The binder covers a mixed surface on ferrous iron transport protein A from Bacillota: nonpolar residues near both ends of the chain, a loop arginine, part of the strands and a charged helix. It is an antibody Fv, with heavy chain (HC) and light chain (LC) each numbered sequentially. Nothing here is measured in a lab; every structure and outcome is a computed prediction.

Target sequence: MILTIAPVGVPLKIVHIRGKDSQQKQLANMGFVLDAELRIVNEMMGNLIISIKGCRVAIGKDLANRIKVEII

Starting design: VH: QVQLVQSGAEVKKPGESVKVSCKASGYNSTDLLSHWVRQAPGQGLEWMGWIDPGDGETQYNEKFKGRVTITADKSTSTAYMELSSLRSEDTAVYYCARFGLGRSYWGQGTTVTVSS VL: DIQMTQSPSSLSASVGDRVTITCKASQNIKILLAWYQQKPGKAPKLLISSASVLASGVPSRFSGSGSGTDFTLTISSLQPEDFATYFCQQYYSDPFTFGQGTKVEIK

Residues marked HC or LC belong to the binder, and all others to the target. Each mutant is made from, and compared with, the parent, meaning the best design so far.

Is LC K30Y predicted to be the better binder? No, it is predicted to be far worse. In CDR-L1, LC K30 rests against target I71 and hydrogen-bonds to its backbone. Tyrosine keeps the packing but loses the bond. A rigid, neutral ring may suit the target's chain end less well than a flexible, charged lysine.

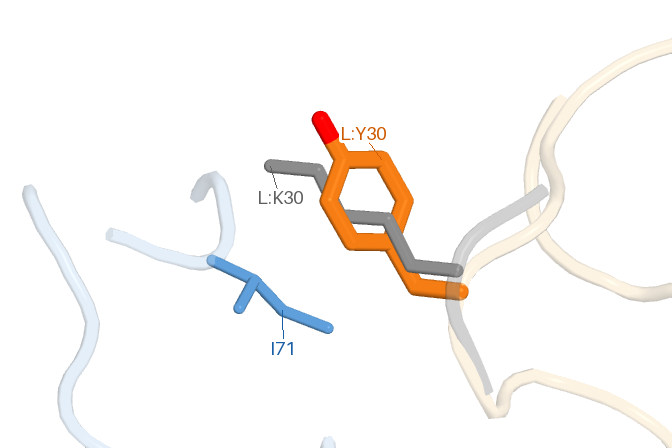
LC K30Y beside target I71, with the old side chain gray, the new one orange and the target blue. Here and below, any dashes link polar atoms that lie close in one sampled model; the text follows the consensus of the predictions, so the two can differ.

How does LC Y91N affect the predicted favourability of binding? It goes down sharply. The CDR-L3 tyrosine lies against target I5, whereas asparagine only grazes M1 and I5. HC L32 also loses contact with K61. A small polar amide is probably a poor substitute for a ring that covers a nonpolar side chain.

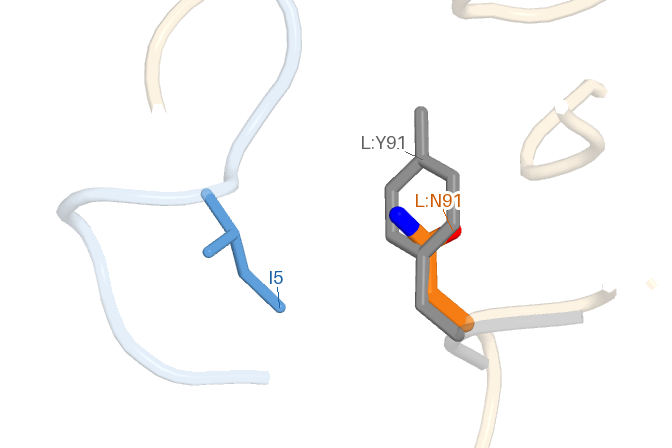
LC Y91N with target I5.

Is predicted binding increased, decreased or unchanged by HC G54W? It is greatly decreased. The CDR-H2 glycine sits at the fringe of target R66. Tryptophan reaches D62, but the packing of HC D55 on R66 and of HC L32 on K61 disappears. Its bulk seems to disturb the fit along the helix.

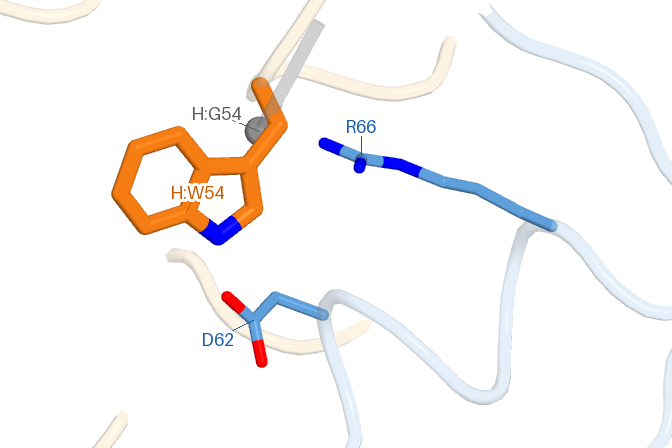
HC G54W with target D62 and R66.

Where does HC G54A/LC S50T/LC Y91F stand against the parent in predicted binding? It falls behind. HC A54 finds no lasting contact. LC T50 packs against target P7, which serine only brushed, but LC I31 lets go of that proline. LC F91 still covers I5. These modest shifts do not single out a cause.

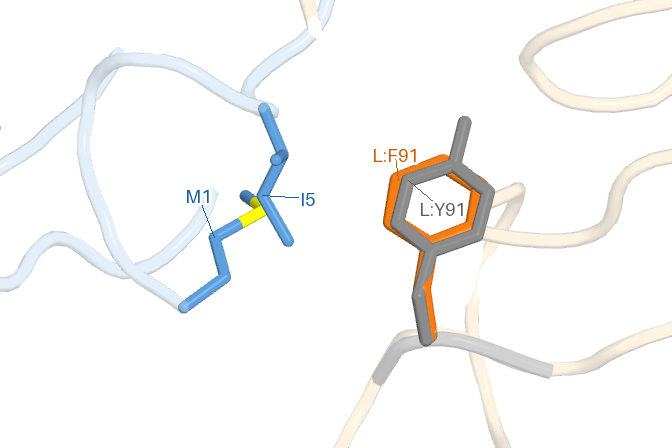
LC Y91F with target M1 and I5.

Would you expect HC L33D/HC R103G to destabilise the complex? Yes, severe destabilisation is predicted. In the parent, HC L33 packs against target I2 and N65, and HC R103 forms a salt bridge with E43. The mutant cannot be placed reliably, so its contacts are unknown. Putting a charge beside I2 and removing the partner of E43 could both be costly.

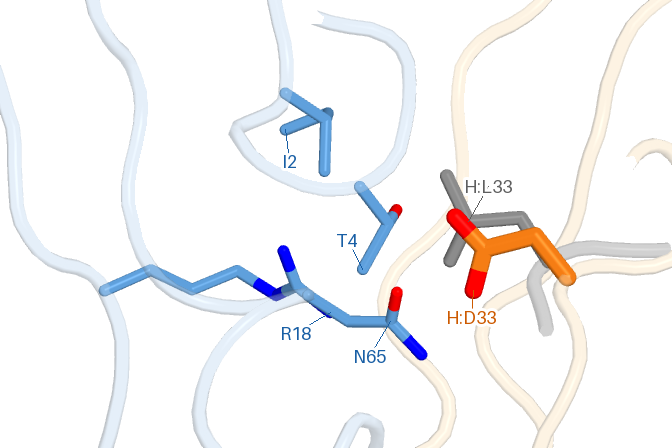
HC L33D laid onto the parent's pose, with target I2, T4, R18 and N65.

Which word describes the predicted binding consequence of HC D31E/LC K30R? Decline, and a steep one. HC E31 retains the backbone hydrogen bond to target N65, but gives up packing on K61 and lies near the like-charged D62. LC R30 stays against I71 while its hydrogen bond moves to the I72 backbone. Either longer side chain might fit poorly.

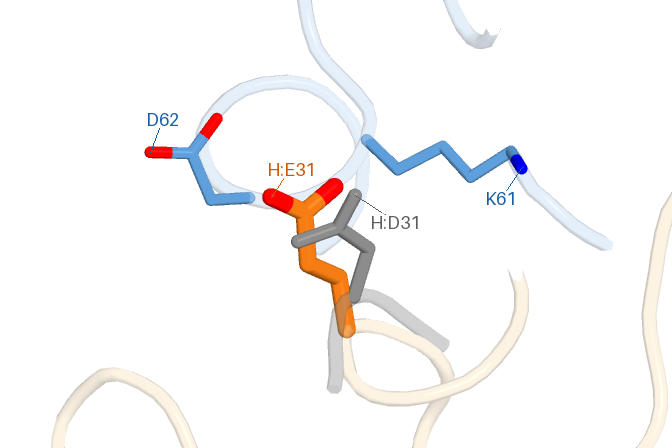
HC D31E with target K61 and D62.

Does HC F99Y/HC R103K make a better predicted binder? No, a worse one. HC position 99 makes only glancing contact with target I5 with either ring. HC K103 keeps its positive charge, yet the salt bridge to E43 fades to a light touch. Arginine's reach and broad guanidinium group may matter, though neither edit is tested alone.

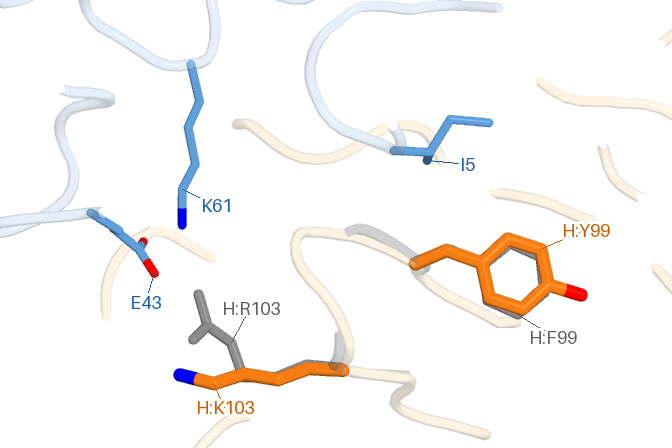
HC R103K and HC F99Y with target I5, E43 and K61.

What happens to the computed favourability of binding with HC N28Y/HC D52I? It is essentially unaffected. HC Y28 turns a marginal position into packing on target M45 and G46, with a backbone hydrogen bond to K61. HC I52 trades the salt bridge to R18 for packing on I2 and N65, while HC E57 picks up a bridge to R18. HC L33 loses N65 and LC Y91 loses I5, so gains and losses may cancel.

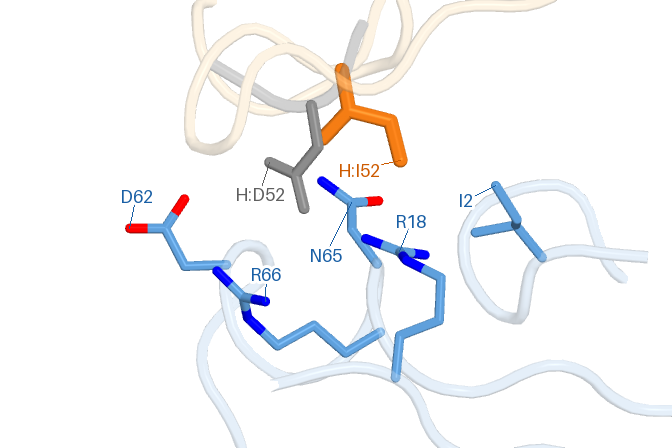
HC D52I with target I2, R18, D62, N65 and R66.

Does HC D52Q increase predicted binding, decrease it or leave it unchanged? It decreases it. Glutamine replaces the salt bridge with hydrogen bonds to target R18 and the N65 backbone, and HC E57 again bridges to R18. However, HC L32, HC L33 and HC D55 lose packing on K61, N65 and R66 respectively. Since the isoleucine mutant also loses the charge yet holds level, the looser helix contact may be part of the cost.

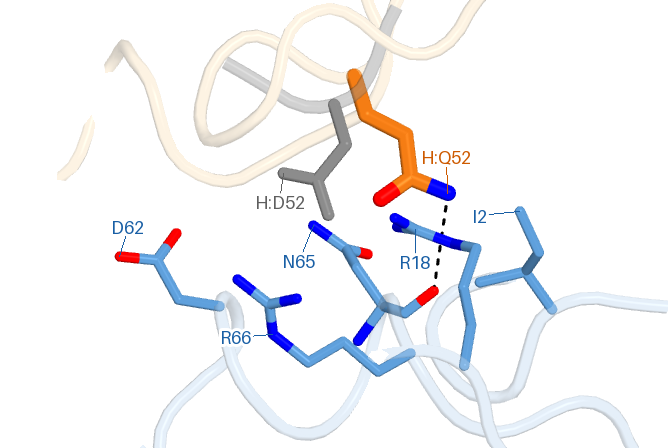
HC D52Q with target I2, R18, D62, N65 and R66.

Where does LC Y92N rank relative to the parent in predicted binding? It comes out ahead and becomes the new parent. Neither residue at this CDR-L3 position holds a steady contact with the target, so the contacts do not explain the gain. LC K30 even loses its hydrogen bond to I71, which suggests that this bond alone does not account for the LC K30Y result.

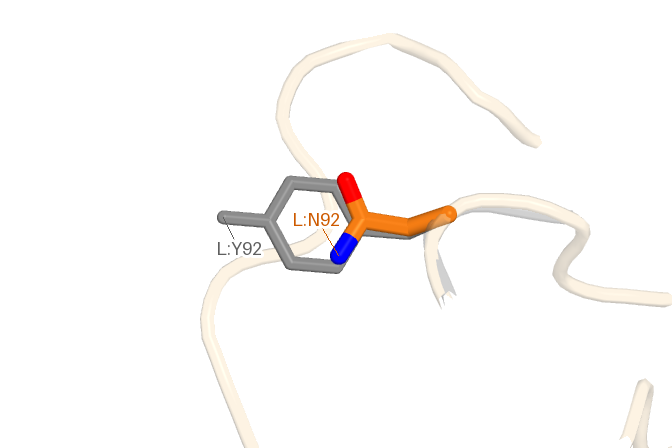
LC Y92N, with no target residue near enough to be drawn.

Is HC L33F/LC I31S/LC L32M expected to destabilise the complex? Yes, the predicted loss is large. The parent's aliphatic side chains cover target I2 and N65 (HC L33), P7 (LC I31), and M1, P7 and I71 (LC L32). No dependable pose emerges for the mutant. Reshaping all of them at once may spoil the nonpolar fit, but no single edit can be blamed.

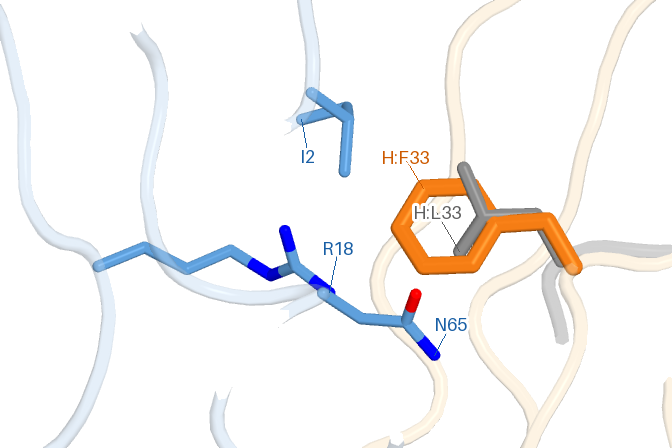
HC L33F laid onto the parent's pose, with target I2, R18 and N65.

What is predicted for binding with HC W50Y/LC K30R/LC Y91F? Decline, by a wide margin. HC position 50 shifts from brushing target R18 to brushing I2, and HC D52 stops packing on R18. LC R30 keeps I71, but LC F91 only skims I5. Both LC edits also appear in earlier losing combinations, which raises suspicion without isolating either.

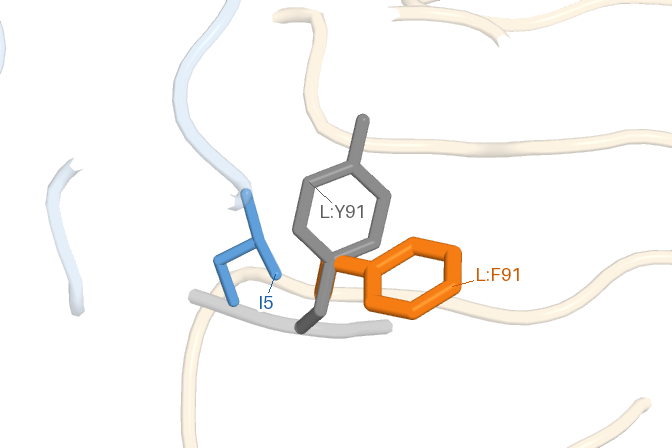
LC Y91F with target I5.

Is HC D55Y/HC L101H/LC Y91V predicted to outbind the parent? No, it is predicted to be much worse. In the parent, HC D55 forms salt bridges with target R18 and R66, HC L101 packs against E43 and L48 while bonding backbone to backbone with T4, and LC Y91 covers I5. The mutant's placement is too uncertain to read. Altering three separate contact patches together is plausibly too disruptive.

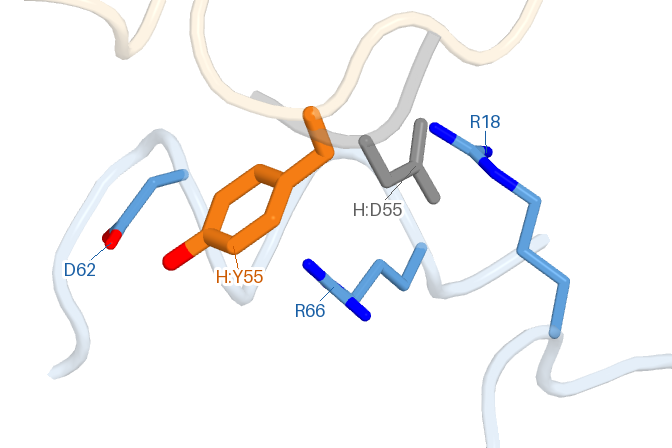
HC D55Y laid onto the parent's pose, with target R18, D62 and R66.

How does predicted binding favourability respond to HC G54S/HC G100D/HC S104A? It goes up, and all three edits carry forward. HC S54 hydrogen-bonds to target R66, offering a small polar group that alanine and tryptophan do not. HC D100, where glycine only grazed T4 and I5, packs against K61 and forms a salt bridge with it, despite the nearby negative E43. HC L32 loses K61, and HC position 104 stays out of steady contact. The new polar pairings are plausible contributors, though their shares are unknown.

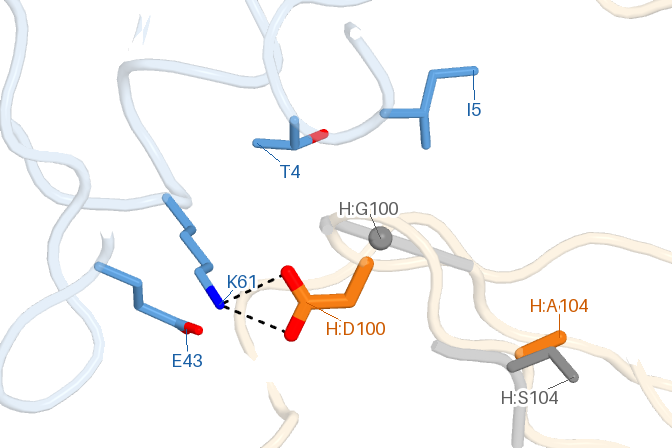
HC G100D and HC S104A with target T4, I5, E43 and K61.

Would you class predicted binding with HC E57D as increased, decreased or unchanged? It is about unchanged, so the parent stays. Glutamate packs against target R18, while the shorter aspartate forms a salt bridge with it. HC D52 and HC D55 already pair with that arginine in the parent, so another partner may add little.

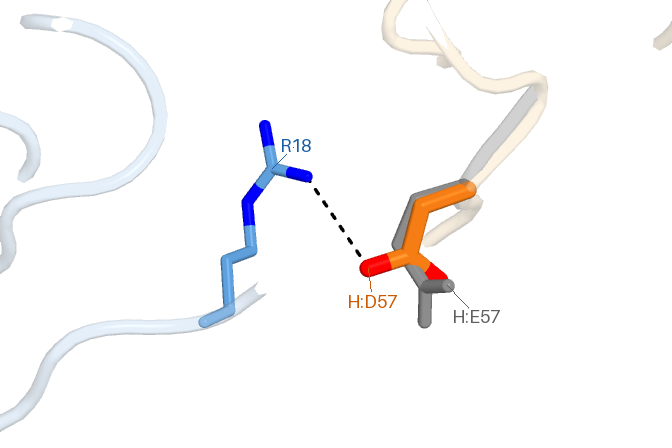
HC E57D with target R18.

How does HC D31E alone place against the parent in predicted binding? It is roughly level and is not kept. Both acids sit near target D62 and keep the backbone hydrogen bond to N65, which needs no particular side chain length. This points toward LC K30R as the trouble in the earlier pair, although the parent has since changed.

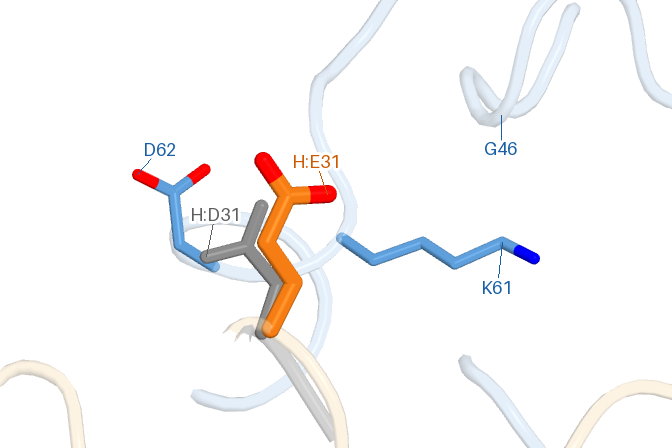
HC D31E with target G46, K61 and D62.

Would you expect HC S29F/LC L32V to make the complex less stable? No, it is predicted to be stabilised, and both edits join the parent. The smaller LC V32 keeps target M1 and I71 but releases P7. HC L101 gains V8 and LC K30 regains its hydrogen bond to I71, while HC L33 loses I2. HC position 29 has no steady contact before or after. The binder may settle differently on the nonpolar patch, but either edit could be responsible.

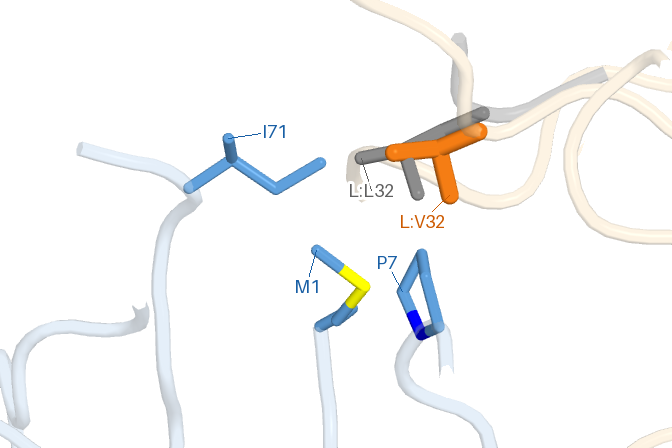
LC L32V with target M1, P7 and I71.

What verdict sums up the predicted effect of HC D55N on binding? None, or close to it, and the parent is retained. The neutral amide gives up the salt bridges to target R18 and R66 and only brushes them. HC E57 forms a bridge to R18 instead, so neighbouring acids appear able to cover for one another.

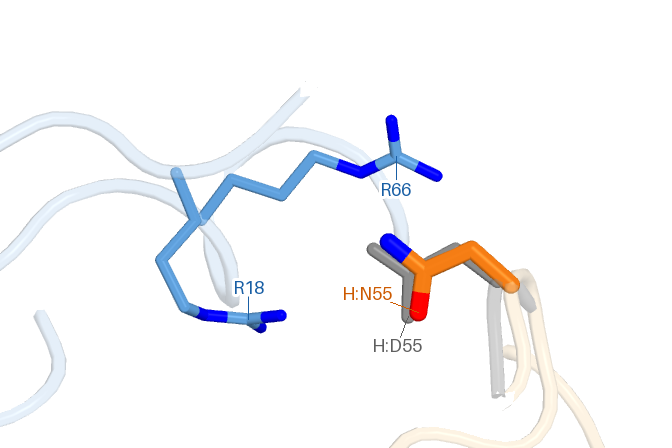
HC D55N with target R18 and R66.

The best design overall carries HC S29F/HC G54S/HC G100D/HC S104A/LC L32V/LC Y92N. It is predicted to bind far better than the start, with a confidently modelled interface.

Final design: VH: QVQLVQSGAEVKKPGESVKVSCKASGYNFTDLLSHWVRQAPGQGLEWMGWIDPSDGETQYNEKFKGRVTITADKSTSTAYMELSSLRSEDTAVYYCARFDLGRAYWGQGTTVTVSS VL: DIQMTQSPSSLSASVGDRVTITCKASQNIKIVLAWYQQKPGKAPKLLISSASVLASGVPSRFSGSGSGTDFTLTISSLQPEDFATYFCQQYNSDPFTFGQGTKVEIK

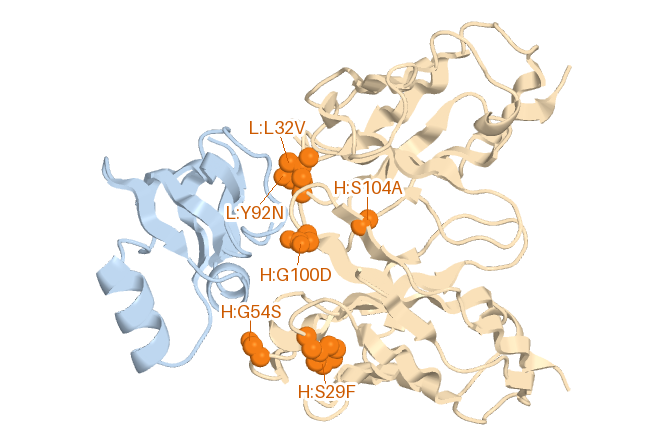
The whole final complex, with the target pale blue, the binder pale orange and side chains that differ from the start as orange spheres.

For the target's nonpolar patch, the predictions favor tyrosine at LC 91 over I5, isoleucine at LC 31 against P7, and a compact aliphatic residue such as valine at LC 32 against M1 and I71, with lysine at LC 30 beside I71. Leucine at HC 101 covers V8, I40 and L48 while its backbone bonds to T4, and leucine at HC 33 meets N65.

For the charged surface, they favor an acidic cluster at HC 52, 55 and 57 around R18 and R66, serine at HC 54 toward R66, aspartate at HC 100 toward K61, and arginine at HC 103 toward E43. Several of these preferences rest on combined edits. Predicted binding tolerates either acid at HC 31 or HC 57, and asparagine at HC 55. The predictions argue against a bulky ring at HC 54, tyrosine and probably arginine at LC 30, glutamine at HC 52, a small polar residue at LC 91, and replacing several packing residues at once.